The target is a PPOX class F420-dependent oxidoreductase from Nitrososphaerota.

Target sequence: MEIPPEKKYIALKTFKKNGDGVVTPVWYVKEENSLWVTTRKKTAKVKRIRNNNKVQIAISDFSGNPKGQWFYGIAKIVEGDVAKRAIRLRNKKYGFMSKVVSLFSSSKGDYVVYHIEDEFQDK

Starting nanobody, numbered sequentially along the chain: QVQLVESGGGLVQSGDSLRLSCTASGRTIRGLVMGWYRQAPGKRRELVADINPVGTTEYADSVKGRFTISRDNTKDTVYLQMNSLKPEDTAVYYCNAWDPDYSEVYWGKGTQVTVSS

Structure prediction before any mutation:
Amino acid sequence: MEIPPEKKYIALKTFKKNGDGVVTPVWYVKEENSLWVTTRKKTAKVKRIRNNNKVQIAISDFSGNPKGQWFYGIAKIVEGDVAKRAIRLRNKKYGFMSKVVSLFSSSKGDYVVYHIEDEFQDK
Amino acid sequence: QVQLVESGGGLVQSGDSLRLSCTASGRTIRGLVMGWYRQAPGKRRELVADINPVGTTEYADSVKGRFTISRDNTKDTVYLQMNSLKPEDTAVYYCNAWDPDYSEVYWGKGTQVTVSS
Repeated sequence: MEIPPEKKYIALKTFKKNGDGVVTPVWYVKEENSLWVTTRKKTAKVKRIRNNNKVQIAISDFSGNPKGQWFYGIAKIVEGDVAKRAIRLRNKKYGFMSKVVSLFSSSKGDYVVYHIEDEFQDK
Repeated sequence: QVQLVESGGGLVQSGDSLRLSCTASGRTIRGLVMGWYRQAPGKRRELVADINPVGTTEYADSVKGRFTISRDNTKDTVYLQMNSLKPEDTAVYYCNAWDPDYSEVYWGKGTQVTVSS
């Protein structure tokens, strides 16, 4: 998965039960051949991933418009120390901005952390 | 619900300036990435400028040095100062916002900017 580590945003495509793709922009952390994505648990994208963990990823602008090719991935929930480490990496990458975003979030709901790997390299 | 309302569009001559405003209601903009997109007839919508919660900005190459994005968090308002306007800048300009925690994107209805030669 050739996603540069230094870009700001990815478009994350997740799928409805009927197969339609929904694109949402997200922050990410690149580590080796995989990505970490942290998001609020009570969101539609989390419900979609629970039903279908196949995702597509592209570098994007902040509104989710792709700037490059799409890659195929598998999103898996991580917990415990692995999730805590991924959140620390996110806070390091986005710095003070992640604190400001969290402070003014409309709800202080739980986070979920996804580890996203290349779909075809895992099988 | 979050609403974004643009103002300040209009008809101007080449070389003129305009200032667009976008005021949010329903939540503070303090935690949002704010931006401006534009769409000319027959073209895809393109990013013009964005500004993050801490004031860091990004611009499309076609507007660098001519356009300035800014935010006033106390008024929940984002601005686009457009100087040295060209006929190529003619488009509907859309304000938008992104919540990085919830991945929610909000769009205004747009304001027309027309630059005559």

All structures and binding outcomes described here are computed predictions rather than measurements.

## Variant 1: V105L

The change V105L, in the binder's CDR3, is predicted to improve binding. Leucine lies against target P25 and S63, just as valine does, so its own contacts do not explain the gain. Nearby, binder Y102 acquires a hydrogen bond to target S107, which may reflect a small adjustment of the loop. This variant becomes the reference, the best design so far, on which subsequent changes are made.

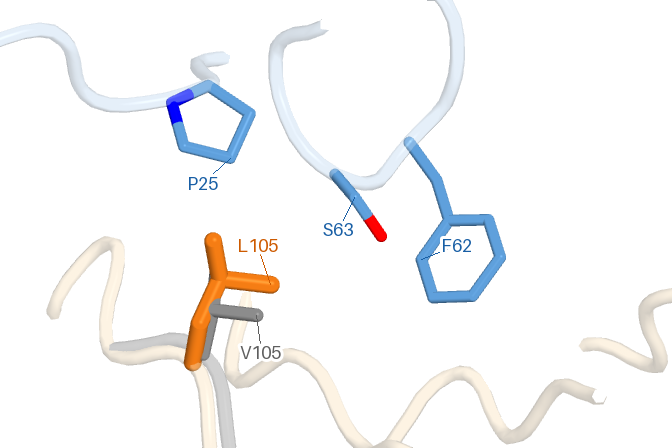
V105L beside target P25, F62 and S63, with the old side chain in gray, the new one in orange and target residues in blue. Here and below, any dashes link polar atoms that lie close in one sampled model; only those that persist from model to model count as bonds in the text.

## Variant 2: Y102F

With Y102F, also in CDR3, predicted affinity decreases sharply. Phenylalanine preserves the packing against target R40 and T43 and the backbone hydrogen bond to target K45, but loses tyrosine's hydrogen bonding to target S107. Binder V54 also loses contact with target M97. A large ring with no polar group may be poorly suited to these charged and polar surroundings. The reference keeps Y102.

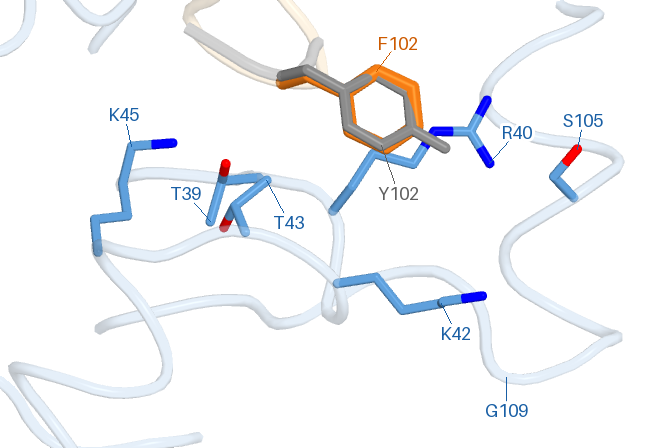
Y102F among target R40, T43, K45 and their neighbours.

## Variant 3: G35Y

G35Y, in CDR1, is predicted to impair binding severely. The glycine makes only glancing contact with target F62, and with tyrosine in its place the complex cannot be modelled with confidence. Binder V33, Y37, D50 and W98 already surround F62, so there may be no room for another ring. The change is discarded.

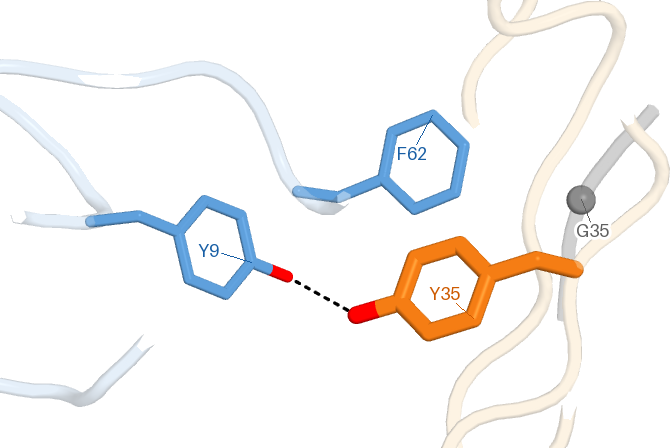
G35Y near target Y9 and F62.

## Variant 4: W98F

Predicted binding is reduced by W98F in CDR3. Tryptophan spans target Y9, P25, V26, W27 and F62, and forms a hydrogen bond to the backbone of P25. The smaller phenylalanine, which has no ring NH to donate, loses that bond and no longer reaches V26 or W27. Binder Y102 also loses a hydrogen bond to target S107. This largely hydrophobic surface appears to favor the full indole, and W98 stays.

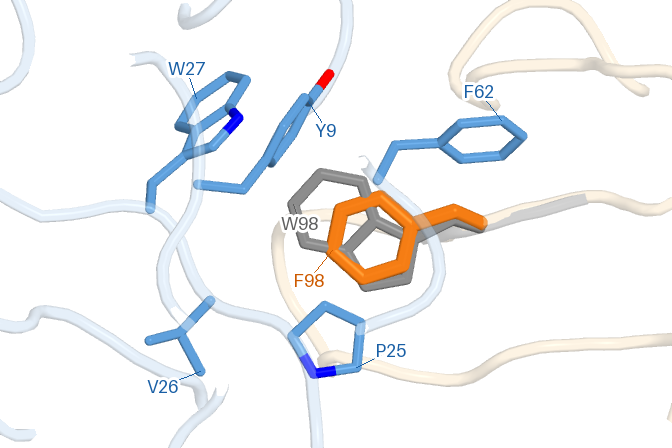
W98F against target Y9, P25, V26, W27 and F62.

## Variant 5: G31D

The CDR1 change G31D makes the design far inferior by the score. Glycine just brushes V100, V101 and F104 on a target helix, whereas the aspartate variant has no reliably predicted binding position. Any side chain might crowd this close approach, and a charge would be costly beside such nonpolar residues. Glycine is retained.

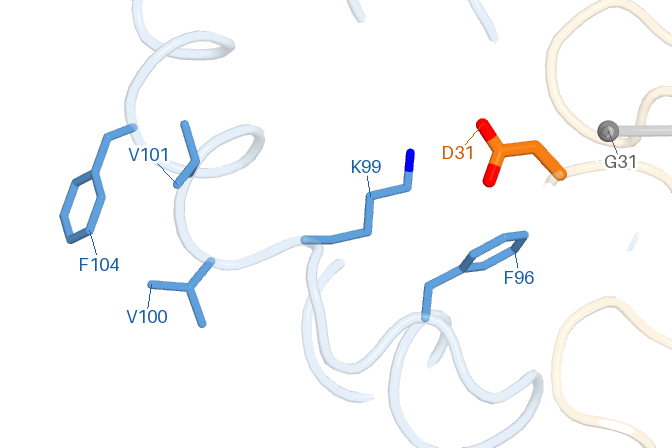
G31D beside target V100, V101, F104 and their neighbours.

## Variant 6: R30W

Predicted affinity falls steeply with R30W in CDR1. Both arginine and tryptophan rest against target F104, so the contacts do not account for the loss. Pairing aromatic rings can be favorable, but the rigid indole finds no new partner here and may fit less easily than a flexible, charged side chain. The reference is unchanged.

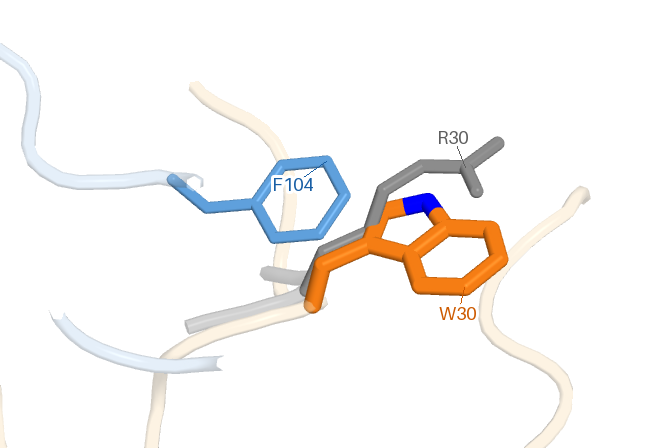
R30W next to target F104.

## Variant 7: V33Q

V33Q, in CDR1, is predicted to improve binding. Valine contacts only target F62. Glutamine maintains that packing and adds a hydrogen bond to Y9 on a target strand. The likely advantage is a side chain whose methylene groups can lie against an aromatic ring while its amide reaches a polar partner. The variant becomes the reference, now carrying V33Q and V105L.

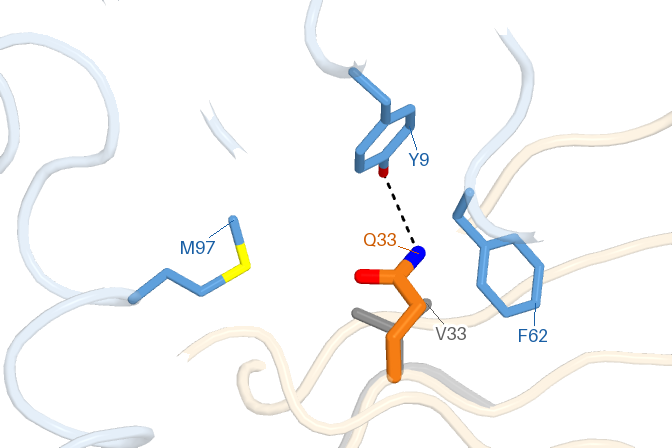
V33Q with target Y9, F62 and M97.

## Variant 8: D101E

Predicted binding is essentially unchanged by D101E in CDR3. Like aspartate, glutamate forms salt bridges with target R40 and R90, hydrogen bonds to Y111 and to the R40 backbone, and packs against R40, V101 and Y111. A backbone hydrogen bond to target T39 disappears, while binder P53 gains contact with target V101. This basic site seems to accept a carboxylate at either length. With no gain, the reference keeps D101.

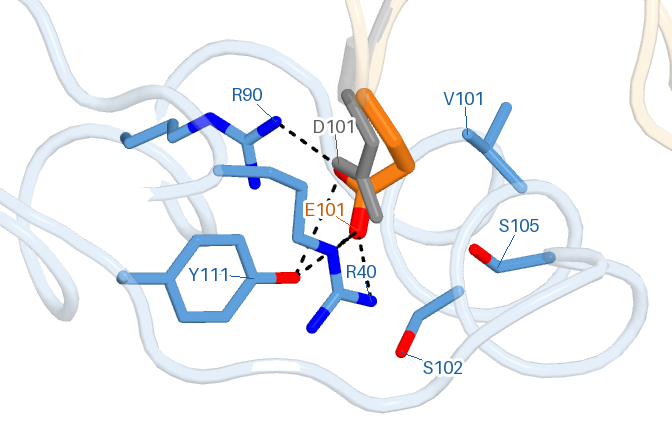
D101E among target R40, R90, V101, Y111 and their neighbours.

## Variant 9: P53S

The CDR2 change P53S greatly reduces predicted affinity. Proline sits against M97 and V100 on the target helix, whereas serine makes no persistent contact. The effect extends to CDR1, where binder R27 loses its hydrogen bond to the backbone of target F104, and binder T28 and R30 lose their packing against that residue. Proline's rigid, nonpolar ring may therefore help seat both loops on the helix, and it is retained.

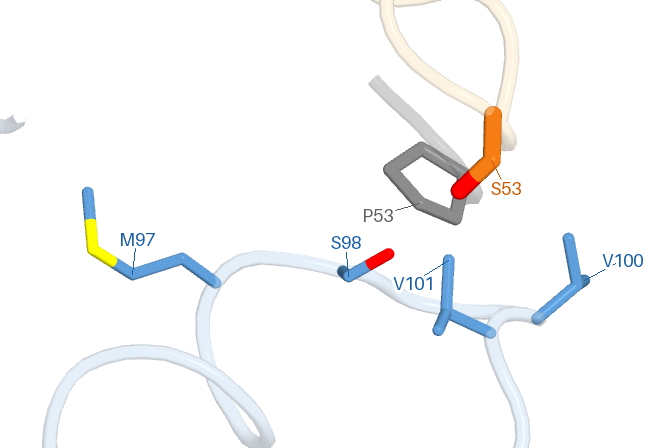
P53S facing target M97, S98, V100 and V101.

## Variant 10: W98F

W98F, now made in the reference containing Q33, is again inferior by the score. Phenylalanine still touches target Y9, P25 and F62, but gives up V26, W27 and the hydrogen bond to the P25 backbone. This time no contact is lost elsewhere, which strengthens the inference that the penalty arises at position 98 itself. Tryptophan remains in place.

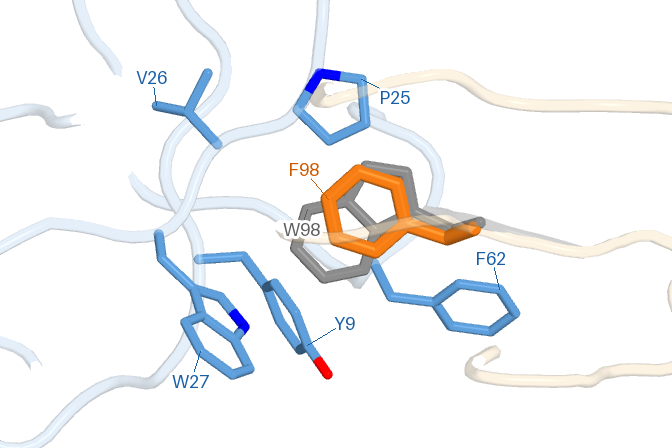
W98F in the Q33 background, with target Y9, P25, V26, W27 and F62.

## Variant 11: L105V

Restoring the original CDR3 valine with L105V leaves predicted binding about the same. Both residues pack against target P25 and S63. The earlier advantage of leucine is thus not evident once Q33 is present, suggesting a weak or context-dependent preference between these aliphatic side chains. The reference keeps L105.

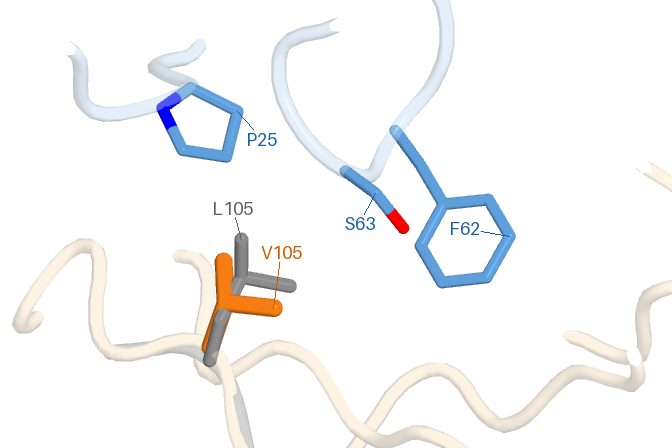
L105V beside target P25, F62 and S63.

## Variant 12: P100V

P100V, in CDR3, is predicted to impair binding substantially. Valine touches target W27 and V101, as proline does, but binder D101 loses its packing against target V101, and binder T28 loses contact with target F104. Nonpolar character alone is apparently insufficient. Proline restricts the backbone and may hold CDR3 in a shape that positions its neighbours, so the reference keeps it.

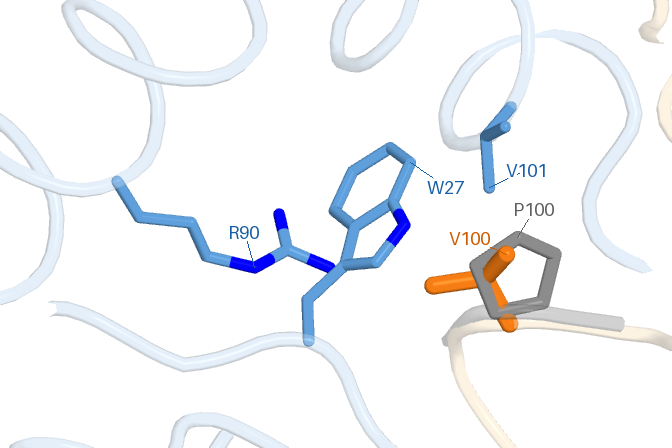
P100V with target W27, R90 and V101.

## Variant 13: N52F

With N52F in CDR2, predicted affinity decreases markedly. Asparagine lies against target M97, and phenylalanine keeps this contact while also reaching target K8. The added contact does not explain the loss. The ring may be too bulky, or asparagine's amide may help support the CDR2 turn. The change is not carried forward.

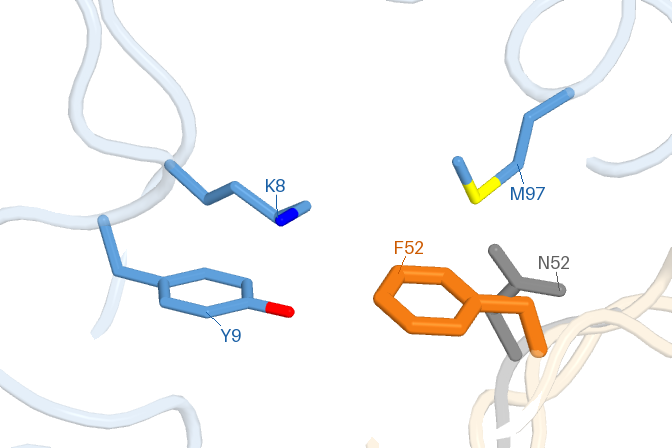
N52F near target K8, Y9 and M97.

## Variant 14: P100E

The CDR3 change P100E is far inferior by the score. Proline's packing against target W27 and V101 gives way to a complex with no dependable predicted arrangement. Glutamate removes the backbone constraint, as valine does, and also brings a charge to a hydrophobic patch. Both results are consistent with a specific need for proline, which stays.

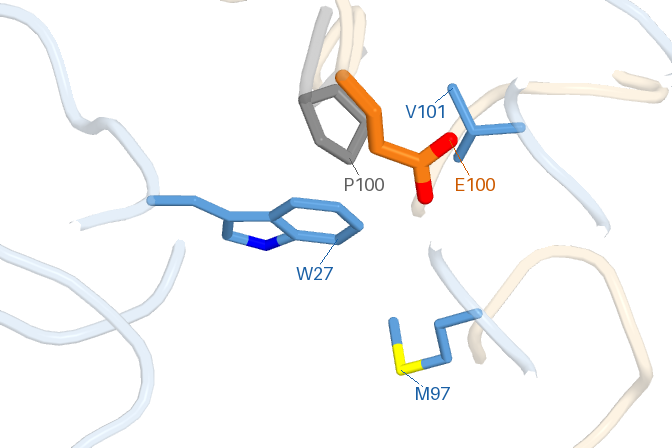
P100E facing target W27, M97 and V101.

## Variant 15: Y102T

Predicted binding is improved by Y102T in CDR3. Threonine keeps the packing against target R40 and T43 and the backbone hydrogen bond to target K45, and it packs against target S107 in place of tyrosine's hydrogen bonding. Binder R27 gains contact with target S106, while binder D99 now packs against and hydrogen bonds to target S105.

Since threonine and phenylalanine both lack the bonds to S107, their absence alone cannot explain the Y102F result. A small polar residue may let the target's serine-rich loop settle closer to the binder, whereas phenylalanine retains the bulk without the polarity. This variant becomes the reference.

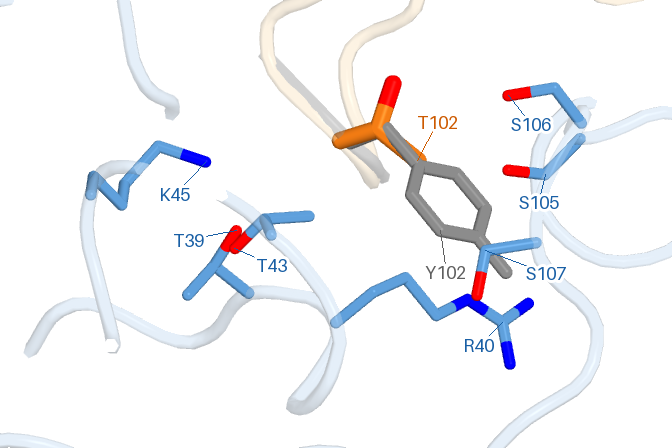
Y102T among target R40, T43, K45, S107 and their neighbours.

## Variant 16: G31Q

G31Q, in CDR1, is predicted to impair binding strongly. Where glycine only grazes the target helix, glutamine packs against target F104 and S105 and hydrogen bonds to the F104 backbone. Binder D101 also gains a hydrogen bond to target S105. However, binder R27 loses its bond to the F104 backbone and its contact with S106, and binder D99 loses its bond to S105. Glutamine appears to displace better interactions. Together with G31D, this suggests that the position is best left without a side chain, and glycine is kept.

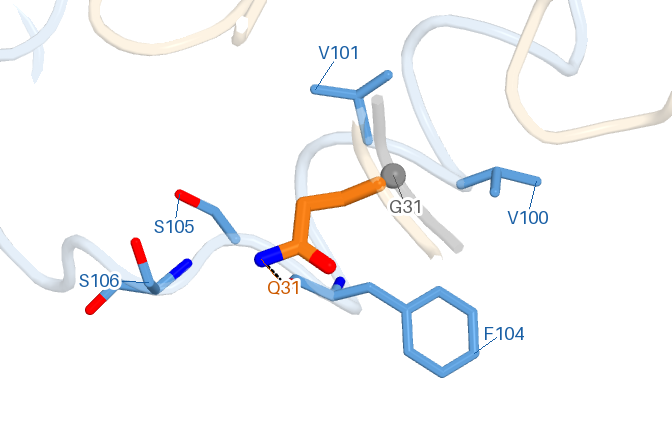
G31Q beside target V100, V101, F104, S105 and S106.

## The final design

The best design overall is variant 15, which carries V33Q, Y102T and V105L. Its predicted binding is greatly improved over the starting nanobody, and its interface is modelled with confidence.

Final sequence: QVQLVESGGGLVQSGDSLRLSCTASGRTIRGLQMGWYRQAPGKRRELVADINPVGTTEYADSVKGRFTISRDNTKDTVYLQMNSLKPEDTAVYYCNAWDPDTSELYWGKGTQVTVSS

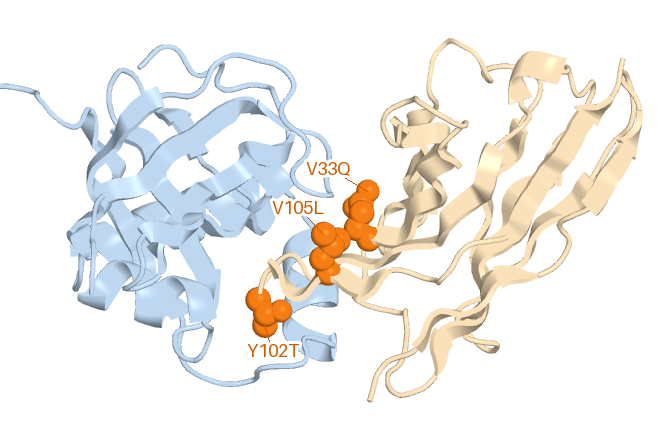
The final complex, with the target in pale blue, the binder in pale orange and the side chains that differ from the start as orange spheres.

## What the target wants from a binder

The predictions favor an interface centred on CDR3. Binder W98 covers the target surface formed by Y9, P25, V26, W27 and F62, and bonds to the P25 backbone. Binder P100 supplies a rigid contact with target W27 and V101. An acidic residue at binder position 101, either aspartate or glutamate, pairs with target R40 and R90. Small, polar threonine is preferred at position 102, beside the target's serine-rich loop, while position 105 accepts leucine or valine.

Around target F62, the predictions favor glutamine at binder position 33, which also reaches target Y9, and glycine at position 35. Binder Y37, D50 and N96 contact F62 as well, and binder E58 pairs with target K8, although these positions are not varied. Along the target helix bearing M97 to F104, the favored binder residues are R30, G31, N52 and P53.

The changes to avoid are large rings at binder positions 30, 35 and 52, phenylalanine at 98 or 102, added side chains at 31, and replacement of the prolines at 53 and 100. Additional contacts do not in themselves raise predicted affinity, and they appear most useful when they leave the surrounding interactions intact.